Side-chain replacements in a minibinder against DinB

The target was the bacterial damage-inducible protein DinB.

Target sequence: MTTANVTTENFITPETLLKHWQGHRGLTRRVIEAFPEKDLFEYSIGGMRTFAQIAMEIVDLTGPGAKGLATGDWGSGNLPHLSGVGMPVTKASLLEIWDDTTEQLNNYLPQITDYQKEIKAFGMYPGTVLSSLLYFIDNEIHHRGQGYVYLRGLGIEPPAFWDRA

Starting binder sequence: SDAESEQELYQLRMRMAFEVDDDVLLLPEGDPRLDGFVQELRDVGARYPDVAPLAQAVLDNFQARLEKARSWRRAQQ

The two are predicted to dock like this:
Amino acid sequence: MTTANVTTENFITPETLLKHWQGHRGLTRRVIEAFPEKDLFEYSIGGMRTFAQIAMEIVDLTGPGAKGLATGDWGSGNLPHLSGVGMPVTKASLLEIWDDTTEQLNNYLPQITDYQKEIKAFGMYPGTVLSSLLYFIDNEIHHRGQGYVYLRGLGIEPPAFWDRA
Amino acid sequence: SDAESEQELYQLRMRMAFEVDDDVLLLPEGDPRLDGFVQELRDVGARYPDVAPLAQAVLDNFQARLEKARSWRRAQQ
């Protein structure tokens, strides 16, 4: 291989990034499914949020986040995890919202053409497209870990943390 | 203007999401950060009638979260 053939453009592809995040989202979806419906909306540890509230933060960052990364339009609409307005009240509706968000990610992530582009996420947080995308994935992983602790607190064995994709 | 008011409330909401997410339990009652967000939401709602209902919903939701955290903290004493 000559140095002319070694490029950084193939370090990670948009397809690989999308597959990576969707694998995490599939695991988070199974965590949501594992909660008894009442506990999903009522149980928490230590005065923290319920897992339904946590899942909606993930939704609110992923959908609007992917759109903003792809288009520069970060939106100005309602964020249900902050307002309470538009929060689902059943597991079925939460999973429907989750799946709609999965489709938004499928739509927007492939449109990203420059991962090093400097942006201001949600109009406030300077970074690159890549660093902001990684933050959104990290946020989901962190909060899914809270769901694991909640499930154990309920006496429920959570899905294997490595079993994603 | 509608665009200005929507953007100001949106930016405030995103700042809240990134700065006080799960951490309300760790902040003492009267912490300036918590009171600051409450006051900013009231100010946005007063300044911009077009977003006042949403600003009030955000405020009510935030205060409910604060009360849940404070109630838990009181139960530990």

All structures of the binder with its target were computed models, and the outcomes drawn from them were predictions rather than measurements.

Round 1. Replacing R with Y at binder position 13 and F with Y at position 18 left the ranking about level with the starting design, which remained the template. Y13 kept the arginine's hydrogen bond to the backbone of target G77 and its contact with L82, and added packing against G77 and L79. Y18, also in helix 1, rested on target Y125 as the phenylalanine had.

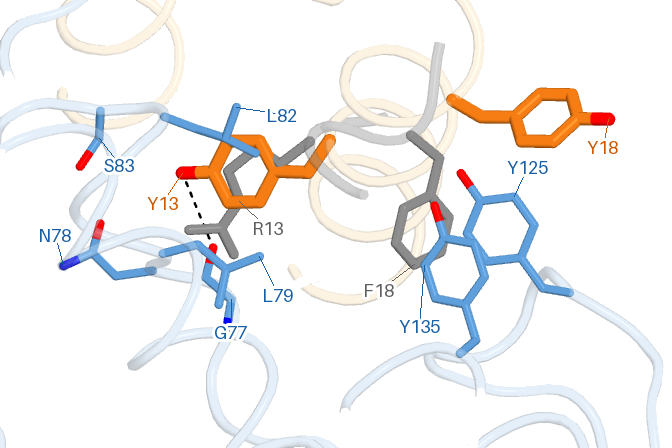
R to Y at position 13 and F to Y at position 18, with old side chains gray, new ones orange and target residues, including G77, L79, L82 and Y125, blue. Dashes in these pictures mark polar contacts in a single prediction; only those that persist from model to model count as bonds in the text.

Round 2. D to L at position 21 was predicted to be tolerated, with no gain, and was not kept. Neither side chain at this loop position held a steady contact with DinB. Binder Q11 lost its packing against target M124, apparently at little cost.

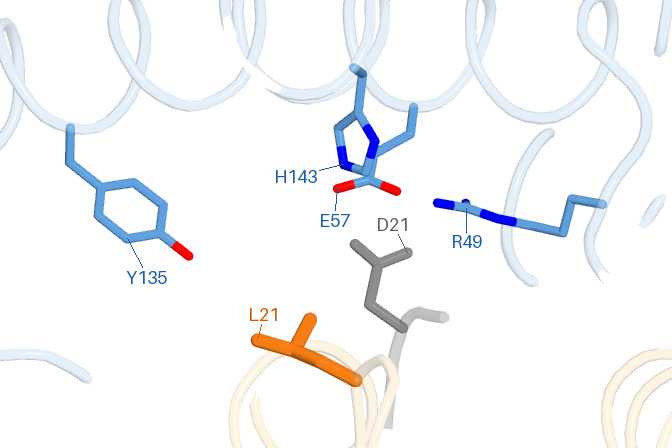
D to L at position 21, with target R49, E57, Y135 and H143.

Round 3. With E to F at position 19, the design ranked lower than the template. This helix 1 position made no lasting contact with the target in either form. Binder Q11 again parted from target M124, but that had carried no penalty in round 2, so the contacts did not explain the decline.

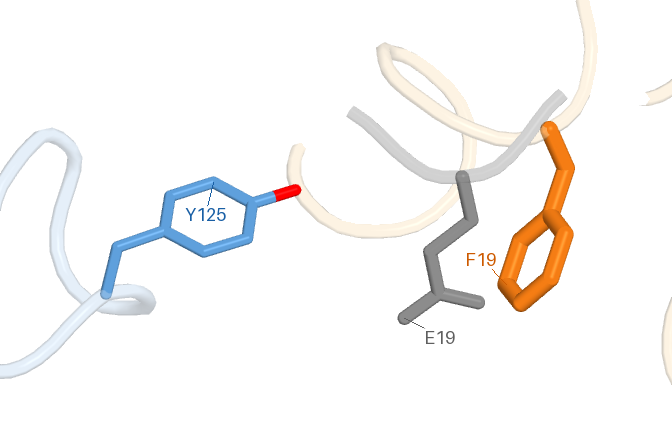
E to F at position 19, with target Y125.

Round 4. Y to F at position 10 and S to A at position 71 gave a design expected to be a far stronger binder, and it became the template. In helix 1, F10 gave up the tyrosine's hydrogen bond to the backbone of target W74, but packed against W74 and G75 as well as S76, L79 and F122. Position 71, in helix 4, had no steady contact before or after. The contacts suggested a better fit for the less polar ring, although this round alone could not separate the replacements.

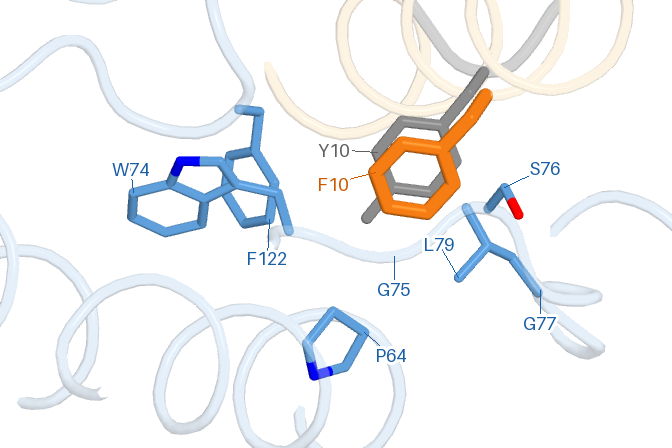
Y to F at position 10, with target W74, G75, S76, L79 and F122.

Round 5. A to V at position 55 was predicted to be damaging and was discarded. Neither residue engaged DinB from this site in helix 4. Elsewhere, binder F10 lost target W74, R13 traded target G77 and L79 for a hydrogen bond to the L82 backbone, and binder D23 reached target R49 and Q146. Valine, branched and less suited to helices, may have disturbed the interface indirectly.

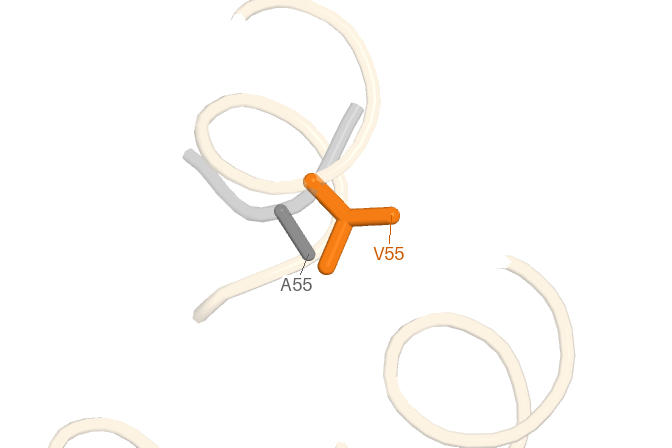
A to V at position 55, with no target residue near enough to draw.

Round 6. E to S at position 29, combined with P to E at position 53, made little difference to the ranking, and the template stood. These positions, in a loop and helix 4 respectively, formed no stable contact with the target before or after.

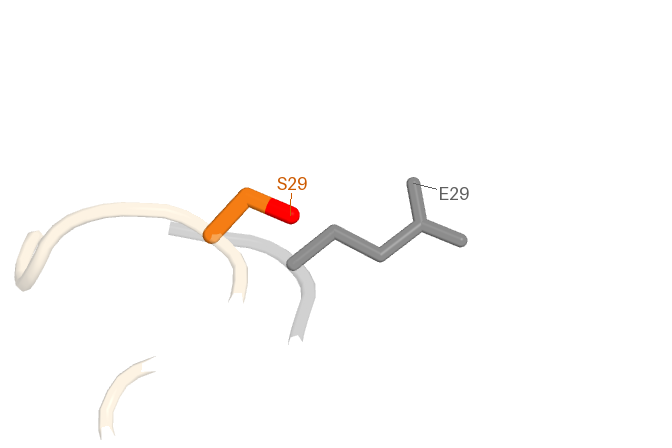
E to S at position 29, with no target residue close enough to appear.

Round 7. M to E at position 14 was expected to yield a far weaker binder and was dropped. From helix 1, the methionine had packed against target L61, P64, L79 and F122. The glutamate instead lay against target M124 and Y125, hydrogen bonding to the latter, while binder F10 and F18 both lost some packing. A charged group was probably a poor match for the nonpolar patch that methionine had covered.

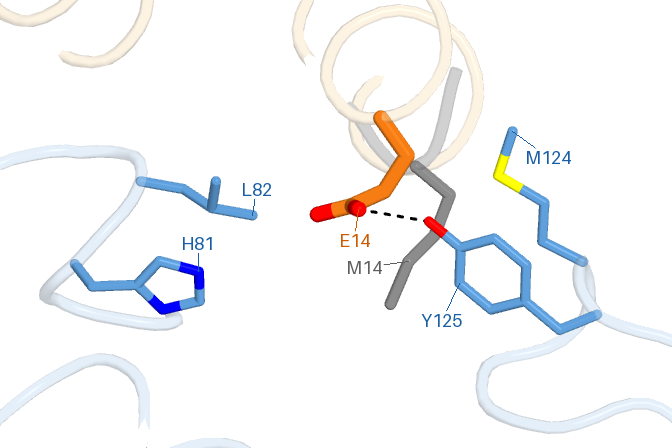
M to E at position 14, with the old binder laid onto the new pose beside target H81, L82, M124 and Y125.

Round 8. F to M at position 18 was predicted to be tolerated, leaving the template unchanged. Methionine retained target Y125 and Y135 but not the ring's contacts with L61 and F122. A flexible hydrophobic side chain against the tyrosines seemed sufficient in this setting.

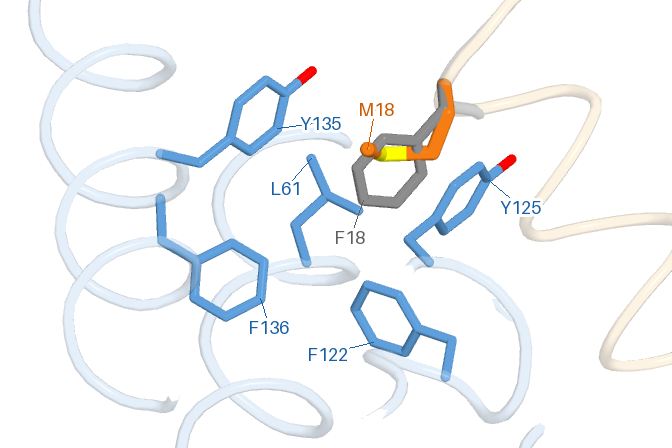
F to M at position 18, with target L61, F122, Y125 and Y135.

Round 9. A design carrying M to Y at position 14 and R to Q at position 65 ranked far lower and was set aside. Y14 kept target L79 and F122 but lost L61 and P64. In helix 4, Q65 removed a positive charge from beside target R49, yet only grazed R49 and Q53. A rigid ring may have fitted less well than methionine, but neither replacement was tested alone.

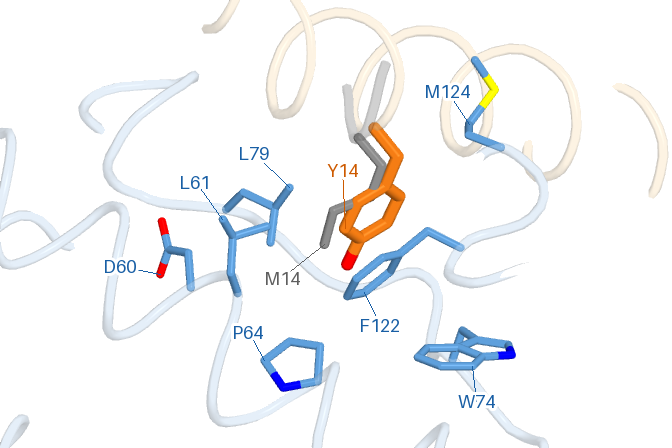
M to Y at position 14, with target L61, P64, L79 and F122.

Round 10. Together, E to Q at position 6 and D to S at position 22 were predicted to be severely damaging, and neither was kept. Q6 packed against target S76, which the glutamate had only brushed. D22, in helix 2, had lain against target M48, forming a salt bridge with R49 and a hydrogen bond to its backbone. Serine preserved none of this, making it the likelier cause.

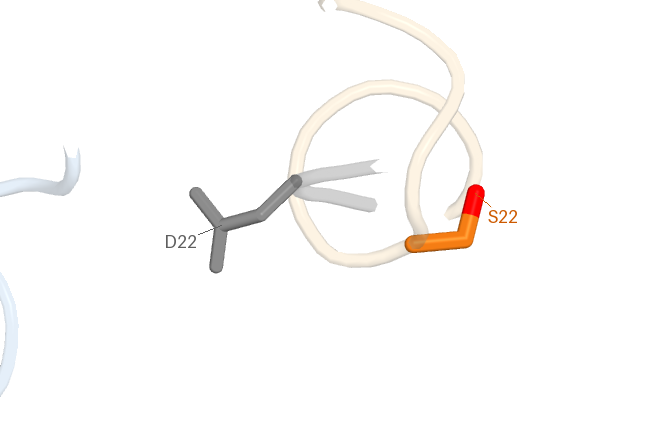
D to S at position 22, with the old binder laid onto the new pose and no target residue near enough to draw.

Round 11. D to Y at position 22 ranked far below the template. Tyrosine leaned on target R49, but the salt bridge, backbone hydrogen bond and contact with M48 disappeared. This single replacement suggested that bulk could not substitute for a carboxylate facing the target's arginine.

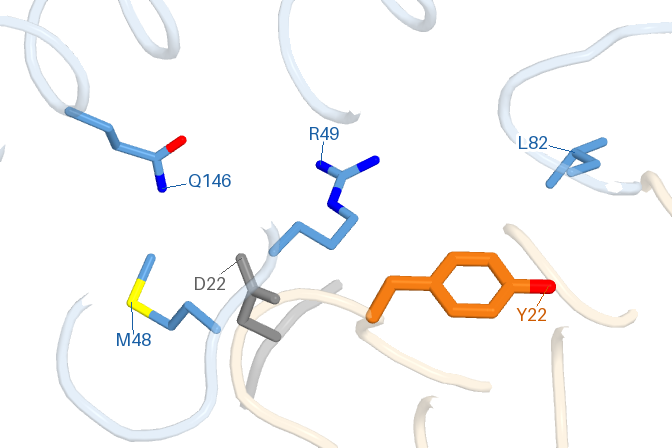
D to Y at position 22, with target M48, R49 and Q146.

Round 12. With F to S at position 10 and R to Y at position 15, the design was expected to be a much weaker binder and was rejected. S10 lost all of the ring's packing and merely skimmed target G123, while Y15 lost the arginine's faint contact with target M124 and Y125. The binder also shifted on DinB. Removing the ring was the more plausible cause, though it was not isolated.

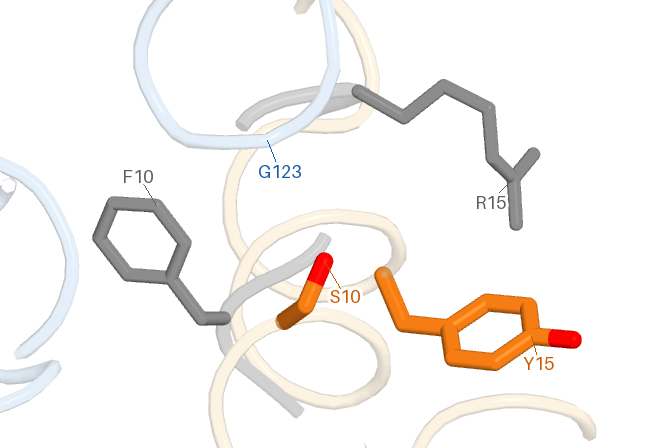
F to S at position 10 and R to Y at position 15, with the old binder laid onto the new pose near target G123.

Round 13. K to I at position 68 and A to S at position 69 ranked much lower as a pair and went no further. In helix 4, lysine had hydrogen bonded to target S44 and the M48 backbone, which isoleucine's side chain could not do. S69 gained packing against target G47 and a hydrogen bond to its backbone, perhaps too little to compensate.

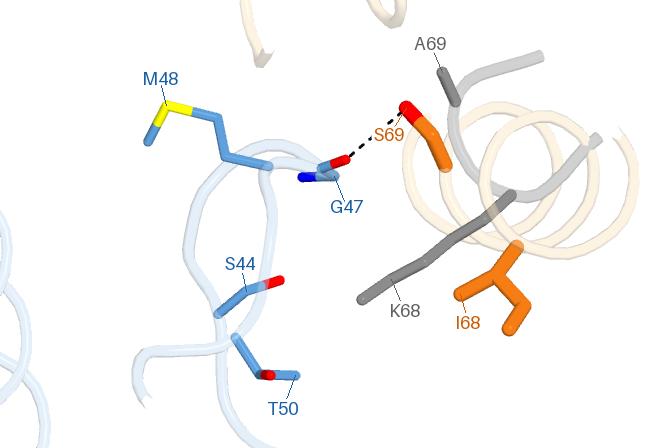
K to I at position 68 and A to S at position 69, with target S44, G47 and M48.

Round 14. F to M at position 18, joined by W to F at position 72, was predicted to be damaging, so the template stayed. M18 again lost target L61 and F122, while F72 in helix 4 covered target G46 and G47 as tryptophan had. Since M18 alone had been tolerated, the cost appeared to come from F72 or from the combination.

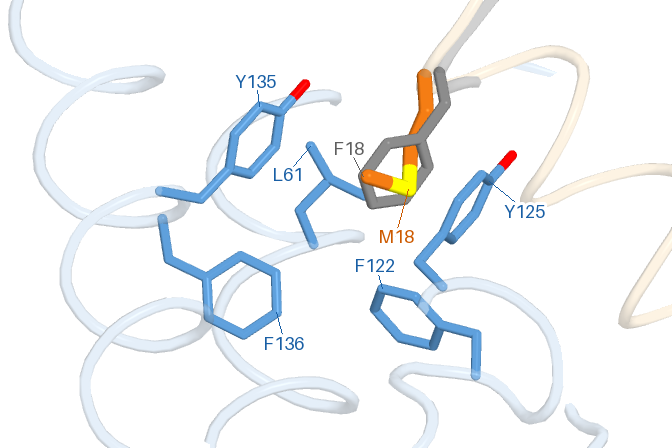
F to M at position 18, with target L61, F122, Y125 and Y135.

Round 15. F to Y at position 10 was expected to make a far weaker binder, and phenylalanine was retained. Tyrosine kept the same packing partners and regained its hydrogen bond to the target W74 backbone, but binder R13 lost target L79, and binder F18 lost target L61 and F122. Accommodating the hydroxyl may have unsettled helix 1. Because A71 was still present, this reversal pointed to F10 as the source of the gain in round 4.

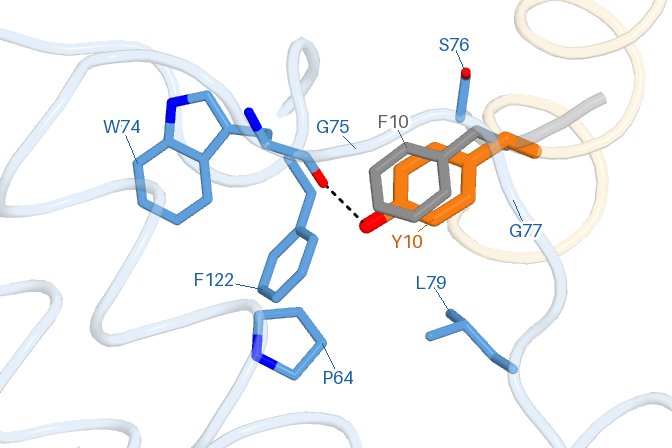
F to Y at position 10, with target W74, G75, S76, L79 and F122.

Round 16. R to Q at position 13 was predicted to be advantageous and entered the template. Glutamine preserved the hydrogen bond to the target G77 backbone and the packing against L79 and L82, adding a hydrogen bond to the L79 backbone and contact with N78. Its shorter side chain, able both to donate and to accept hydrogen bonds, probably matched this loop's backbone better.

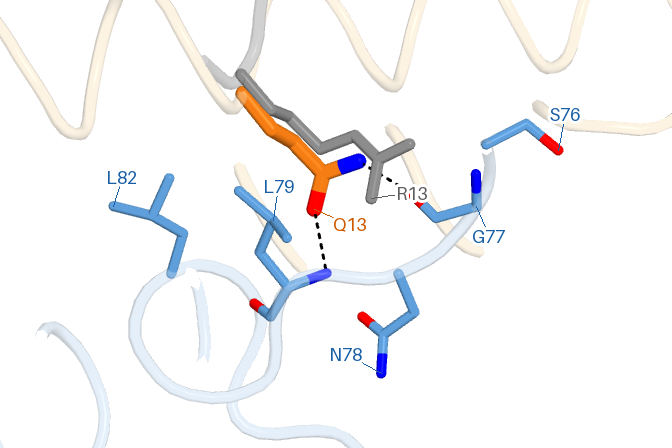
R to Q at position 13, with target G77, N78, L79 and L82.

Round 17. W to F at position 72 ranked about level with the template and was not adopted. Either ring lay against target G46 and G47. This suggested that the decline in round 14 arose from the combination, although the template had since changed.

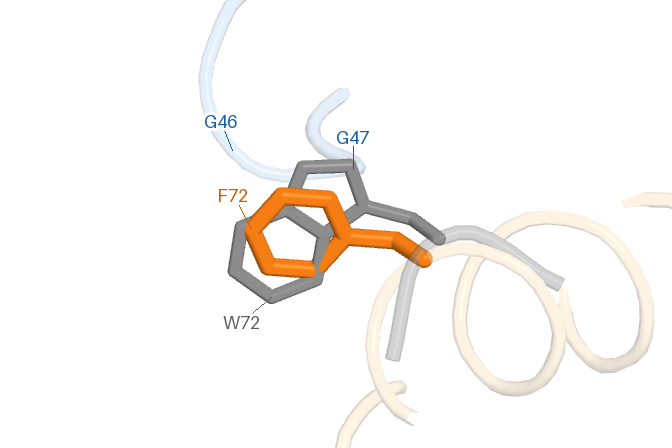
W to F at position 72, with target G46 and G47.

Round 18. F to H at position 10 and N to L at position 61 were predicted to be jointly tolerated, without displacing the template. Histidine lost packing against target W74, L79 and F122, but kept G75 and S76 and hydrogen bonded to the G75 and G77 backbones. Binder L61, in helix 4, stayed against target L82 and S83 without the asparagine's hydrogen bond to the L82 backbone. Gains elsewhere, including a salt bridge from binder D21 to target R49, may have offset the losses.

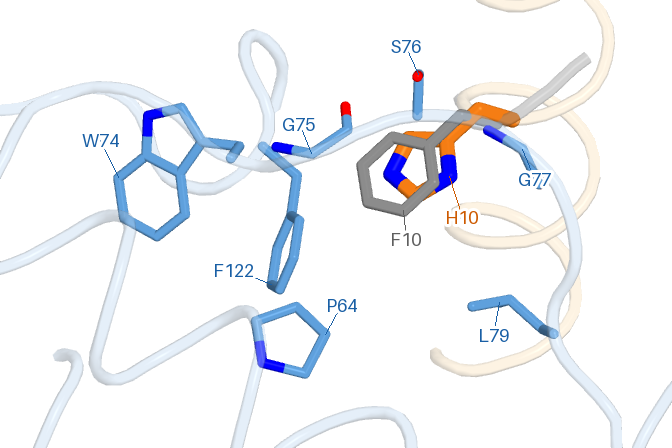
F to H at position 10, with target W74, G75, S76, G77, L79 and F122.

The best design overall came from round 16 and ranked far higher than the start, with a confidently predicted interface. It carried Y to F at position 10, R to Q at position 13 and S to A at position 71.

Final binder sequence: SDAESEQELFQLQMRMAFEVDDDVLLLPEGDPRLDGFVQELRDVGARYPDVAPLAQAVLDNFQARLEKARAWRRAQQ

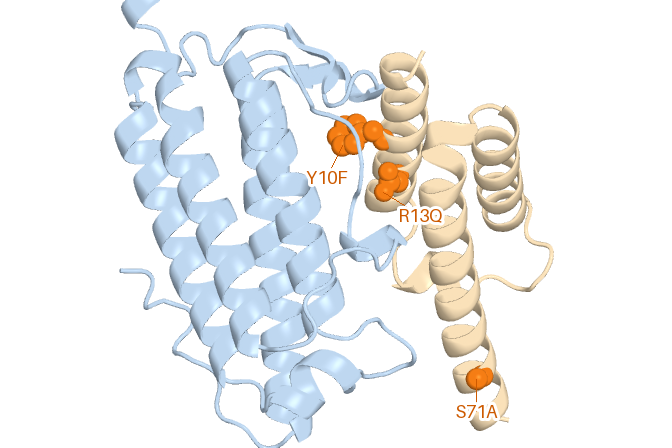
The final complex, with the target pale blue, the binder pale orange and side chains that differ from the start as orange spheres.

Against DinB, the predictions favored a largely hydrophobic face on helix 1, supported by specific polar contacts. Position 10 was well served by phenylalanine against target W74, L79 and F122, with histidine tolerated in one pairing. Position 13 favored glutamine, bonded to the target's loop backbone, and position 14 a flexible, nonpolar methionine. Position 18 accepted phenylalanine or methionine against target Y125 and Y135.

Beyond helix 1, the predictions favored aspartate at position 22, opposite target R49. In helix 4, L54, V58 and N61 met the target's stretch from N78 to V85, and an aromatic ring at position 72 covered target G46 and G47. Lysine remained the safer choice at position 68, although it was replaced only in a pair and was not among the final contacts.

The predictions disfavored tyrosine at position 10 or 22 and glutamate at position 14. In paired replacements, they also disfavored serine at position 10 or 22, tyrosine at position 14, and shrinking positions 18 and 72 together. Larger side chains at positions 19 and 55 carried a cost even without steady target contact, and a new hydrogen bond did not reliably repay lost packing.